Changing a nanobody against a bacterial lipocalin-like protein

The binder covered a surface where methionines and other hydrophobic side chains rose from β-strands, bordered by loops carrying glycines and polar residues. That surface belonged to a bacterial lipocalin-like domain-containing protein, and the binder was a nanobody. All structures and binding outcomes here were computed rather than measured.

Target sequence: MKWILALMAVSALTASAADISGNWKATAEGPNGAMERTFVFKVEGNKVTGESNSSMMGKSTISDGKVEGDTVTFTLNGKFGDQEVKLNYKGKINGNEIKFSSEMAGGGGGGAPIEWTAKKQ

Starting nanobody: QVQLVESGGALVQPGGSLRLSCAASGFILGWSVIRWYRQAPGKEREWVAGMLYGTNITSYEDSVKGRFTISRDDARNTVYLQMNSLKPEDTAVYYCNVLGSDEYWGQGTQVTVSS

In silico complex, binder last:
């Protein structure tokens, strides 16, 4: 039993490595080179809040954010002029890296989801 | 070399229509913000219309809403500004602007609305 408890303790330590609170820089490959977006996450229990910035859309805010195991999901809420822009994000957490997929909420954007690699700063 | 070339500017009478083109070369318009600006004599350059490329999301300055329409042709790597119900106040040099990883400007095309 002592060895089983040690393995459980190691698993608990690796689970705490999904510590996504803080500043992250995400990149995605576009047709003219890499695109960048930043995130600031705050985690309280399984709830995720925060904001994001990009040069193309400026500041966006997170809603409906949650972490379940190594999966994080949220909606980004931004604006383009007087138009609201909502993007759905789903990510797989691996230590100081998150692999995100993003797409327009409600399916109105067209095209394939955008794939991001986020690194904790 | 990245180039943005505007065309279609002309002299037109009030109530007329024009279609401006902005042809991009050395740059693929996908994953960018496309904007039209204008500058009237003695005035600051002002934003007119924008498109979040790859989406159906567009936005317009209040004085042109319902009269101007931004659109694109992906096969020609070109953005358009359809200008209807033109007024003397629309007289300006019109500039195409693209914001992606970098920001690019065209040289402008003159639109003159006069009787």
């Amino acid at each position: 039993m002592k060895w089983i408890l040690a393995l459980m303790a190691v698993s608990a330590l690796t689970a705490s490595a999904a510590d996504i609170s803080g500043n992250w820089k995400a990149t995605a490959e576009g047709p003219n080179g890499a695109m960048e977006r930043t995130f600031v996450f705050k985690v309280e229990g399984n709830k995720v809040t925060g904001e994001s910035n990009s040069s193309m859309m400026g500041k966006s805010t997170i809603s409906d954010g949650k972490v379940e195991g190594d999966t994080v999901t949220f909606t980004l809420n931004g604006k383009f002029g007087d138009q609201e822009v909502k993007l759905n994000y789903k990510g797989k957490i691996n230590g100081n890296e998150i692999k995100f997929s993003s797409e327009m909420a409600g399916g109105g954007g067209g095209g394939a989801p955008i794939e991001w690699t986020a690194k904790k700063q | 070399q990245v180039q943005l070339v505007e065309s279609g500017g002309a002299l037109v009478q009030p109530g007329g229509s024009l279609r401006l083109s902005c042809a991009a070369s050395g740059f693929i318009l996908g994953w960018s913000v496309i904007r039209w600006y204008r500058q009237a004599p003695g005035k600051e350059r002002e934003w007119v219309a924008g498109m979040l490329y790859g989406t159906n999301i567009t936005s317009y300055e209040d004085s042109v809403k319902g009269r101007f329409t931004i659109s694109r042709d992906d096969a020609r790597n070109t953005v358009y500004l359809q200008m209807n119900s033109l007024k003397p106040e629309d007289t300006a040099v019109y500039y195409c602007n693209v914001l992606g990883s970098d920001e690019y400007w065209g040289q402008g095309t003159q639109v003159t609305v006069s009787s």

Numbering runs sequentially along each chain, without an antibody scheme. At the start, the binder's first recognition loop, CDR1, lay against the target's P31 and N32, while CDR2 covered the region around the target's F80. Each mutant was compared with the template, meaning the best design up to that point.

The first mutant, F to L at position 27 with L to N at position 99, was predicted to strengthen binding. In CDR1, leucine rested against the target's N32 as phenylalanine had. In CDR3, the old leucine had only grazed the target, whereas asparagine hydrogen-bonded to the backbone of target S55 and packed against M56. The binder's R35 also gained a bond to the M56 backbone. Pairing with this loop's backbone plausibly helped, though neither substitution was tested alone. This mutant became the template.

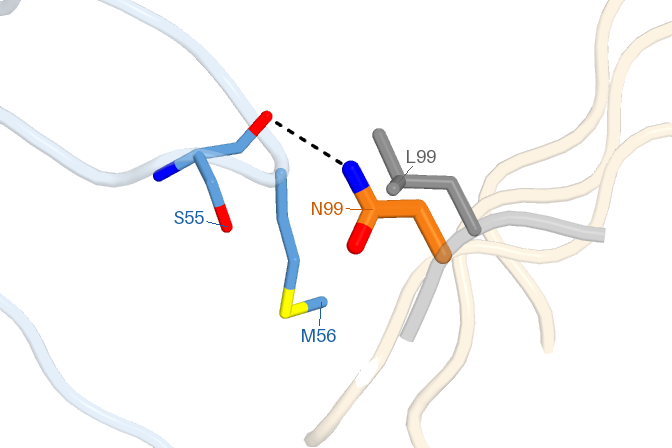
L to N at position 99 beside target S55 and M56, with the old side chain gray, the new one orange and target residues blue. Only one of the repeated predictions is pictured each time, with dashes for its possible hydrogen bonds; the description keeps to bonds found in a majority of the models.

G to S at position 100 made the nanobody more likely to bind, by the model. This CDR3 glycine had hardly reached the target's M35 and M56, but serine formed a hydrogen bond to target N32. A small hydroxyl probably suited the neighboring amide, and the serine was carried forward.

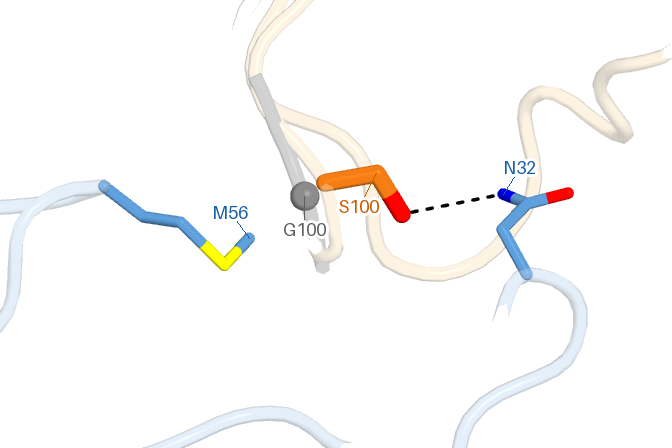
G to S at position 100, with target N32 and M56.

Combining R to F at position 35 with G to L at position 54 was predicted to be harmful. The binder's F35 met target F80 but could not replace arginine's bond to the M56 backbone. In CDR2, L54 lay against target I114, and glycine's backbone bond to target G110 disappeared. The binder's N99 also lost its contacts. The added hydrophobic packing apparently did not repay the lost hydrogen bonds.

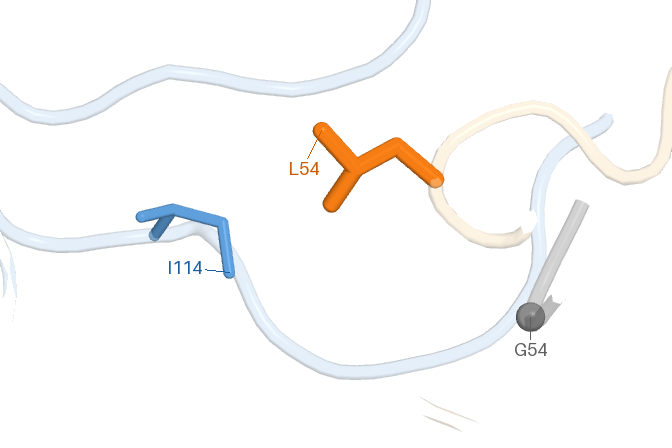
G to L at position 54 near target I114, with the old binder laid onto the new pose.

I to T at position 28 was predicted to be tolerated, with no real gain, so the template stayed. Threonine gave up isoleucine's packing on target P31 but retained the backbone bond to N32, suggesting that this side chain contributed little.

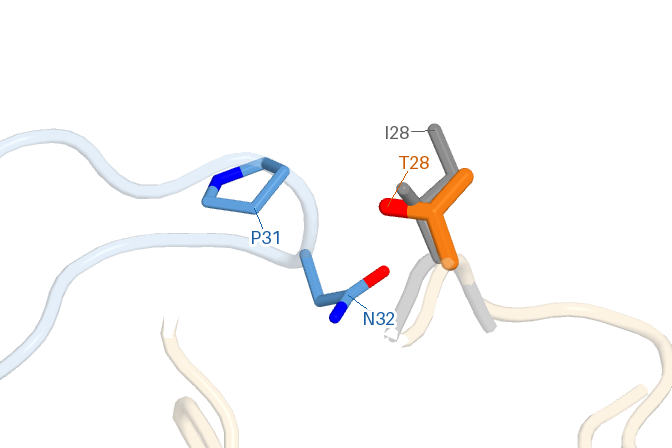
I to T at position 28, with target P31 and N32.

A mutant carrying L to I at position 27 and S to Y at position 101 was inferior by the score. Isoleucine still touched target N32. The CDR3 serine had bonded to the N32 backbone and rested on G33, whereas tyrosine lay against target A34 and E36. The ring may have been too large to sit close to this loop.

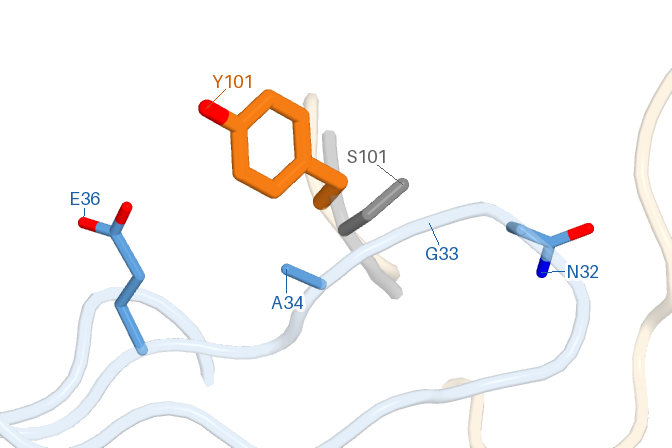
S to Y at position 101, with target N32, G33, A34 and E36.

S to G at position 32, together with S to Y at position 101, was predicted to weaken binding. Binder position 32 made little contact in either form. This time tyrosine packed on target N32 and G33, again without the backbone bond, and the binder's W31 lost contact with target G30. Two poorer mutants sharing tyrosine cast suspicion on it, although each carried a second substitution.

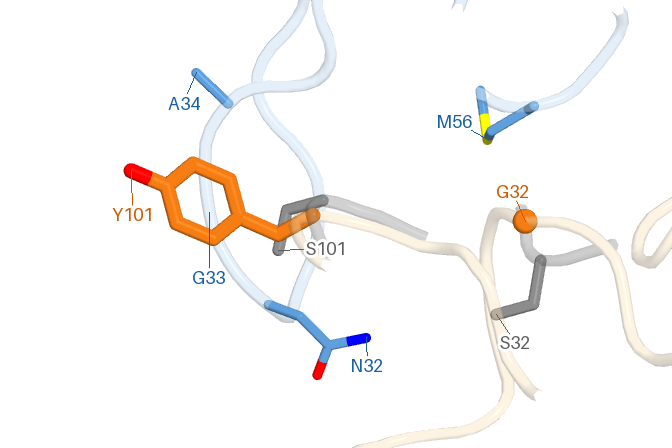
S to Y at position 101 and S to G at position 32, with target N32, G33, A34 and M56.

S to N at position 59 was predicted to be severely damaging. This CDR2 serine had hydrogen-bonded to the backbone of target F80 and to both the backbone and side chain of D82. Asparagine kept the F80 contacts but neither bond to D82. The longer amide probably fitted poorly in a turn that accommodated a short hydroxyl.

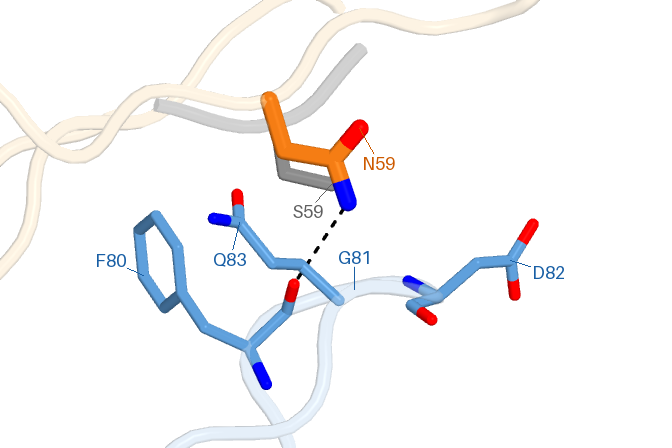
S to N at position 59, with target F80, G81, D82 and Q83.

With N to L at position 56, predicted binding was essentially unchanged. Both CDR2 side chains merely brushed the target's G108, so their polarity probably mattered little. The substitution was not kept.

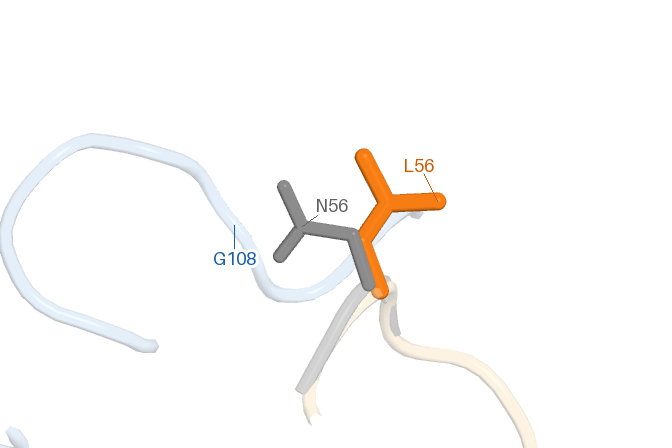
N to L at position 56 near target G108.

N to W at position 99 with S to G at position 101 left the nanobody much less likely to bind, by the model. Tryptophan lay against target S55 and M56 but lost the bond to the S55 backbone, while glycine had no consistent target contact. CDR3 thus lost two hydrogen bonds and took on a bulky ring, and this mutant alone could not separate those effects.

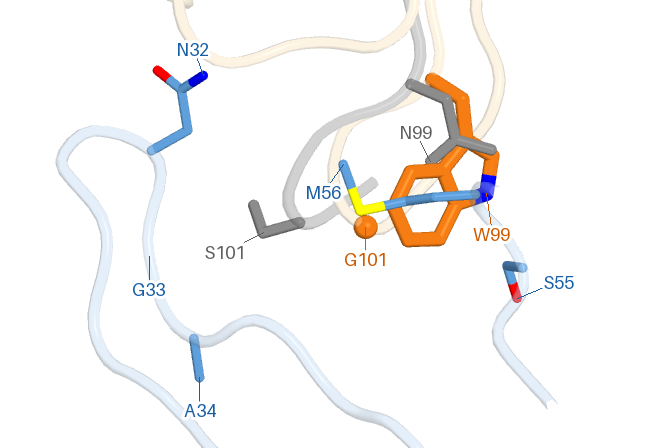
N to W at position 99 and S to G at position 101, with target N32, G33, A34, S55 and M56.

L to Y at position 52 was predicted to weaken binding. The CDR2 leucine had nestled among the target's M57, F80 and V85. Tyrosine reached only the first two, and the bond from binder S100 to target N32 was lost. A branched aliphatic group seemed to fit this hydrophobic cluster better than a flat ring with a polar tip.

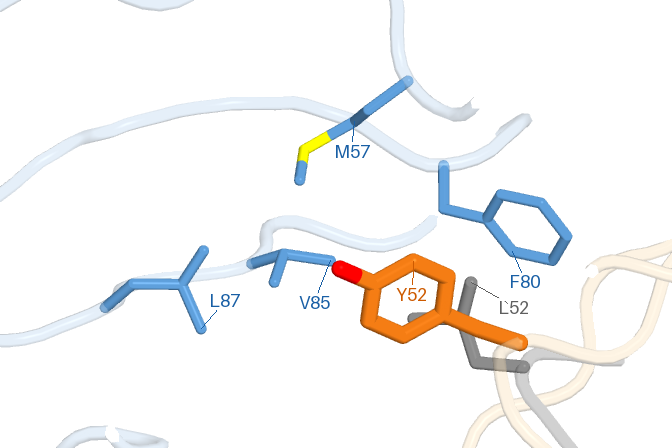
L to Y at position 52, with target M57, F80, V85 and L87.

Pairing I to T at position 28 with T to S at position 55 was predicted to be harmless, but offered no advantage. T28 again held the backbone bond to target N32. In CDR2, serine gave up threonine's packing on target G109, a contact that appeared dispensable.

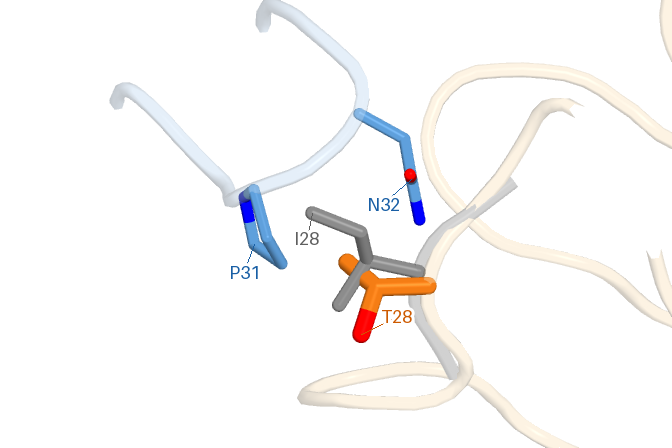
I to T at position 28 beside target P31 and N32.

M to L at position 51 with S to A at position 101 was level with the template by the score. Position 51 scarcely touched target F80 either way. Alanine stayed against target G33 without bonding to the N32 backbone, and the binder's S59 lost its bond to the D82 side chain. Neither bond seemed essential on its own.

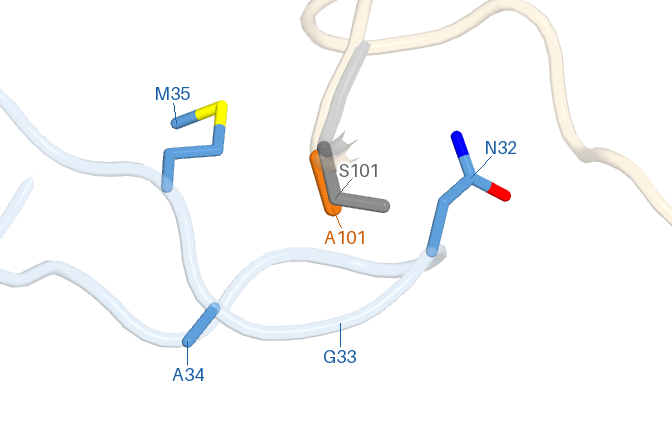
S to A at position 101, with target N32, G33, A34 and M35.

L to N at position 27 plus V to I at position 33 was predicted to be very harmful. Asparagine replaced packing on target N32 with a backbone bond, while isoleucine touched target M56 and F80 as valine had. Elsewhere, the binder's R35 and N99 lost their bonds to the target's M56 and S55 backbone. The extra bulk at position 33 may have displaced them, but the change at 27 could also have been responsible.

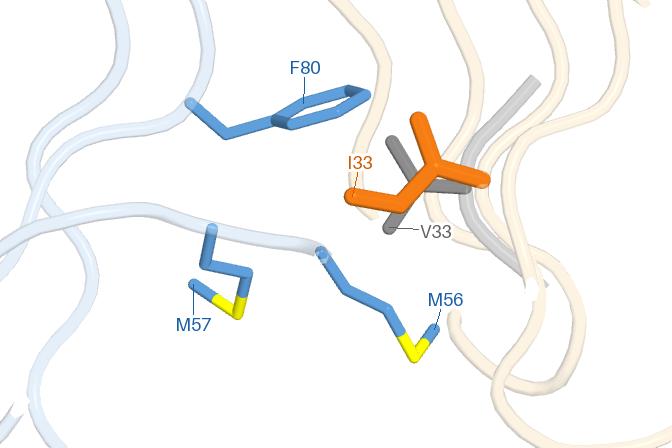
V to I at position 33, with target M56, M57 and F80.

The mutant with L to G at position 27 and I to L at position 28 was less likely to bind, by the model. The binder's L28 preserved isoleucine's contacts, but G27 had almost none with target N32. The binder's V2 came to touch N32, while S100 lost its bond there. Removing the leucine at 27 may have loosened the fit around that loop.

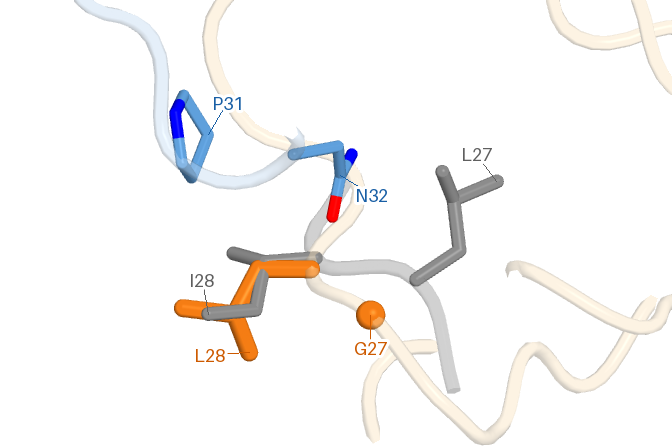
I to L at position 28 and L to G at position 27, with target P31 and N32.

G to S at position 30 with S to G at position 101 was superior by the score and became the template. Neither new residue made much contact, and position 101 gave up its hold on target N32 and G33. However, the binder's S32 gained a bond to N32, Y53 met target I114 and T55 met target M104, while a few other contacts lapsed. Any benefit was probably indirect, through loop shape. Glycine's acceptability here also pointed to tryptophan at 99 as the likelier problem in their earlier pairing.

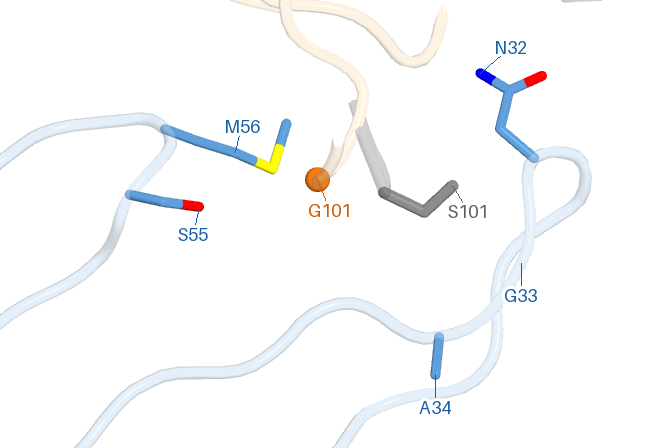
S to G at position 101, with target N32, G33, A34, S55 and M56.

Y to F at position 53 with S to R at position 59 was predicted to weaken binding greatly. Phenylalanine retained tyrosine's packing on target M35, M56 and I114. Arginine reached out to bond with target Q83 and the E84 backbone, but lost serine's bond to the F80 backbone and its contact with G81. Given the earlier asparagine result, size at position 59 was the likelier cause.

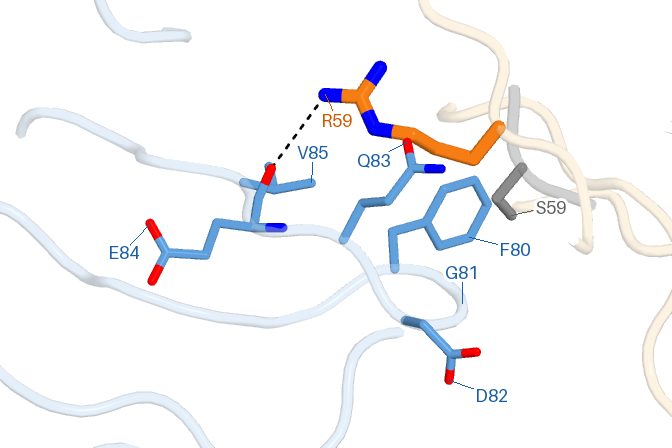
S to R at position 59, with target F80, G81, D82, Q83, E84 and V85.

W to R at position 31 was predicted to be tolerated, without improving on the template. Arginine kept the contact with target P31, exchanged M35 for I114, and bonded to the A112 backbone while the backbone bond to N32 was lost. Its long stem and charged tip apparently compensated for the missing ring.

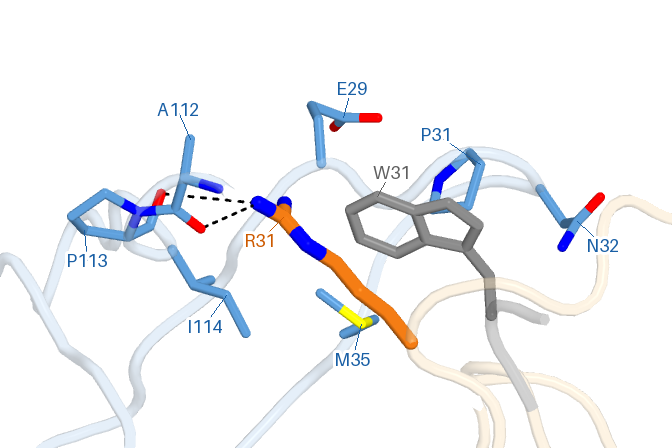
W to R at position 31, with target E29, P31, N32, M35, A112, P113 and I114.

T to I at position 55 proved inferior by the score. Isoleucine kept threonine's contact with target M104 and added G109, and the binder's S59 regained bonds to target D82, although Y53 lost target I114. These contacts did not clearly explain the decline.

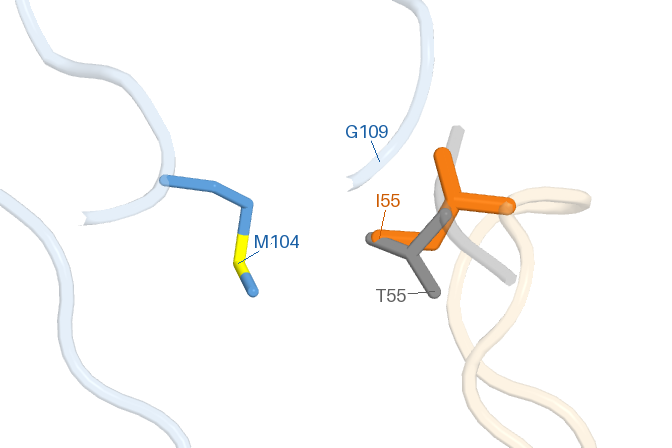
T to I at position 55, with target M104 and G109.

The best design overall carried five substitutions: F to L at position 27, G to S at 30, L to N at 99, G to S at 100 and S to G at 101. It was predicted to bind far better than the start, with moderate confidence in the modelled interface.

Final nanobody: QVQLVESGGALVQPGGSLRLSCAASGLILSWSVIRWYRQAPGKEREWVAGMLYGTNITSYEDSVKGRFTISRDDARNTVYLQMNSLKPEDTAVYYCNVNSGDEYWGQGTQVTVSS

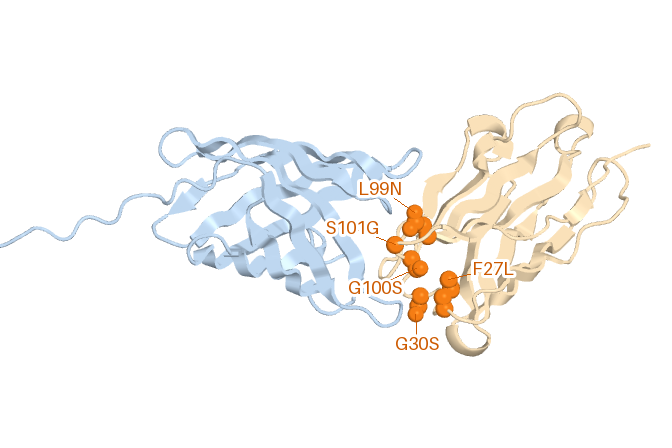
The final complex, with the target pale blue, the binder pale orange and side chains that differ from the start as orange spheres.

For this target, the predictions favored a closely fitted hydrophobic center surrounded by polar contacts to loops. The binder's V33 and L52 covered the target's M56, M57, F80 and V85, while its Y53 lay across M35, M56 and I114. Around them, the better designs had R35 and N99 bonding to the target's S55 and M56 backbone, a small serine at 59 beside target F80, and framework K65 in a salt bridge with target D82. Near target N32, they had leucine at 27, serine at 100 and a small residue at 101.

Binder positions 28, 31 and 56 accepted quite different side chains. The predictions argued against tyrosine at 52, isoleucine at 55 and larger residues at 59. Less certainly, because the substitutions came in pairs, they also disfavored aromatic rings at 35, 99 and 101, and extra bulk at 33 or 54.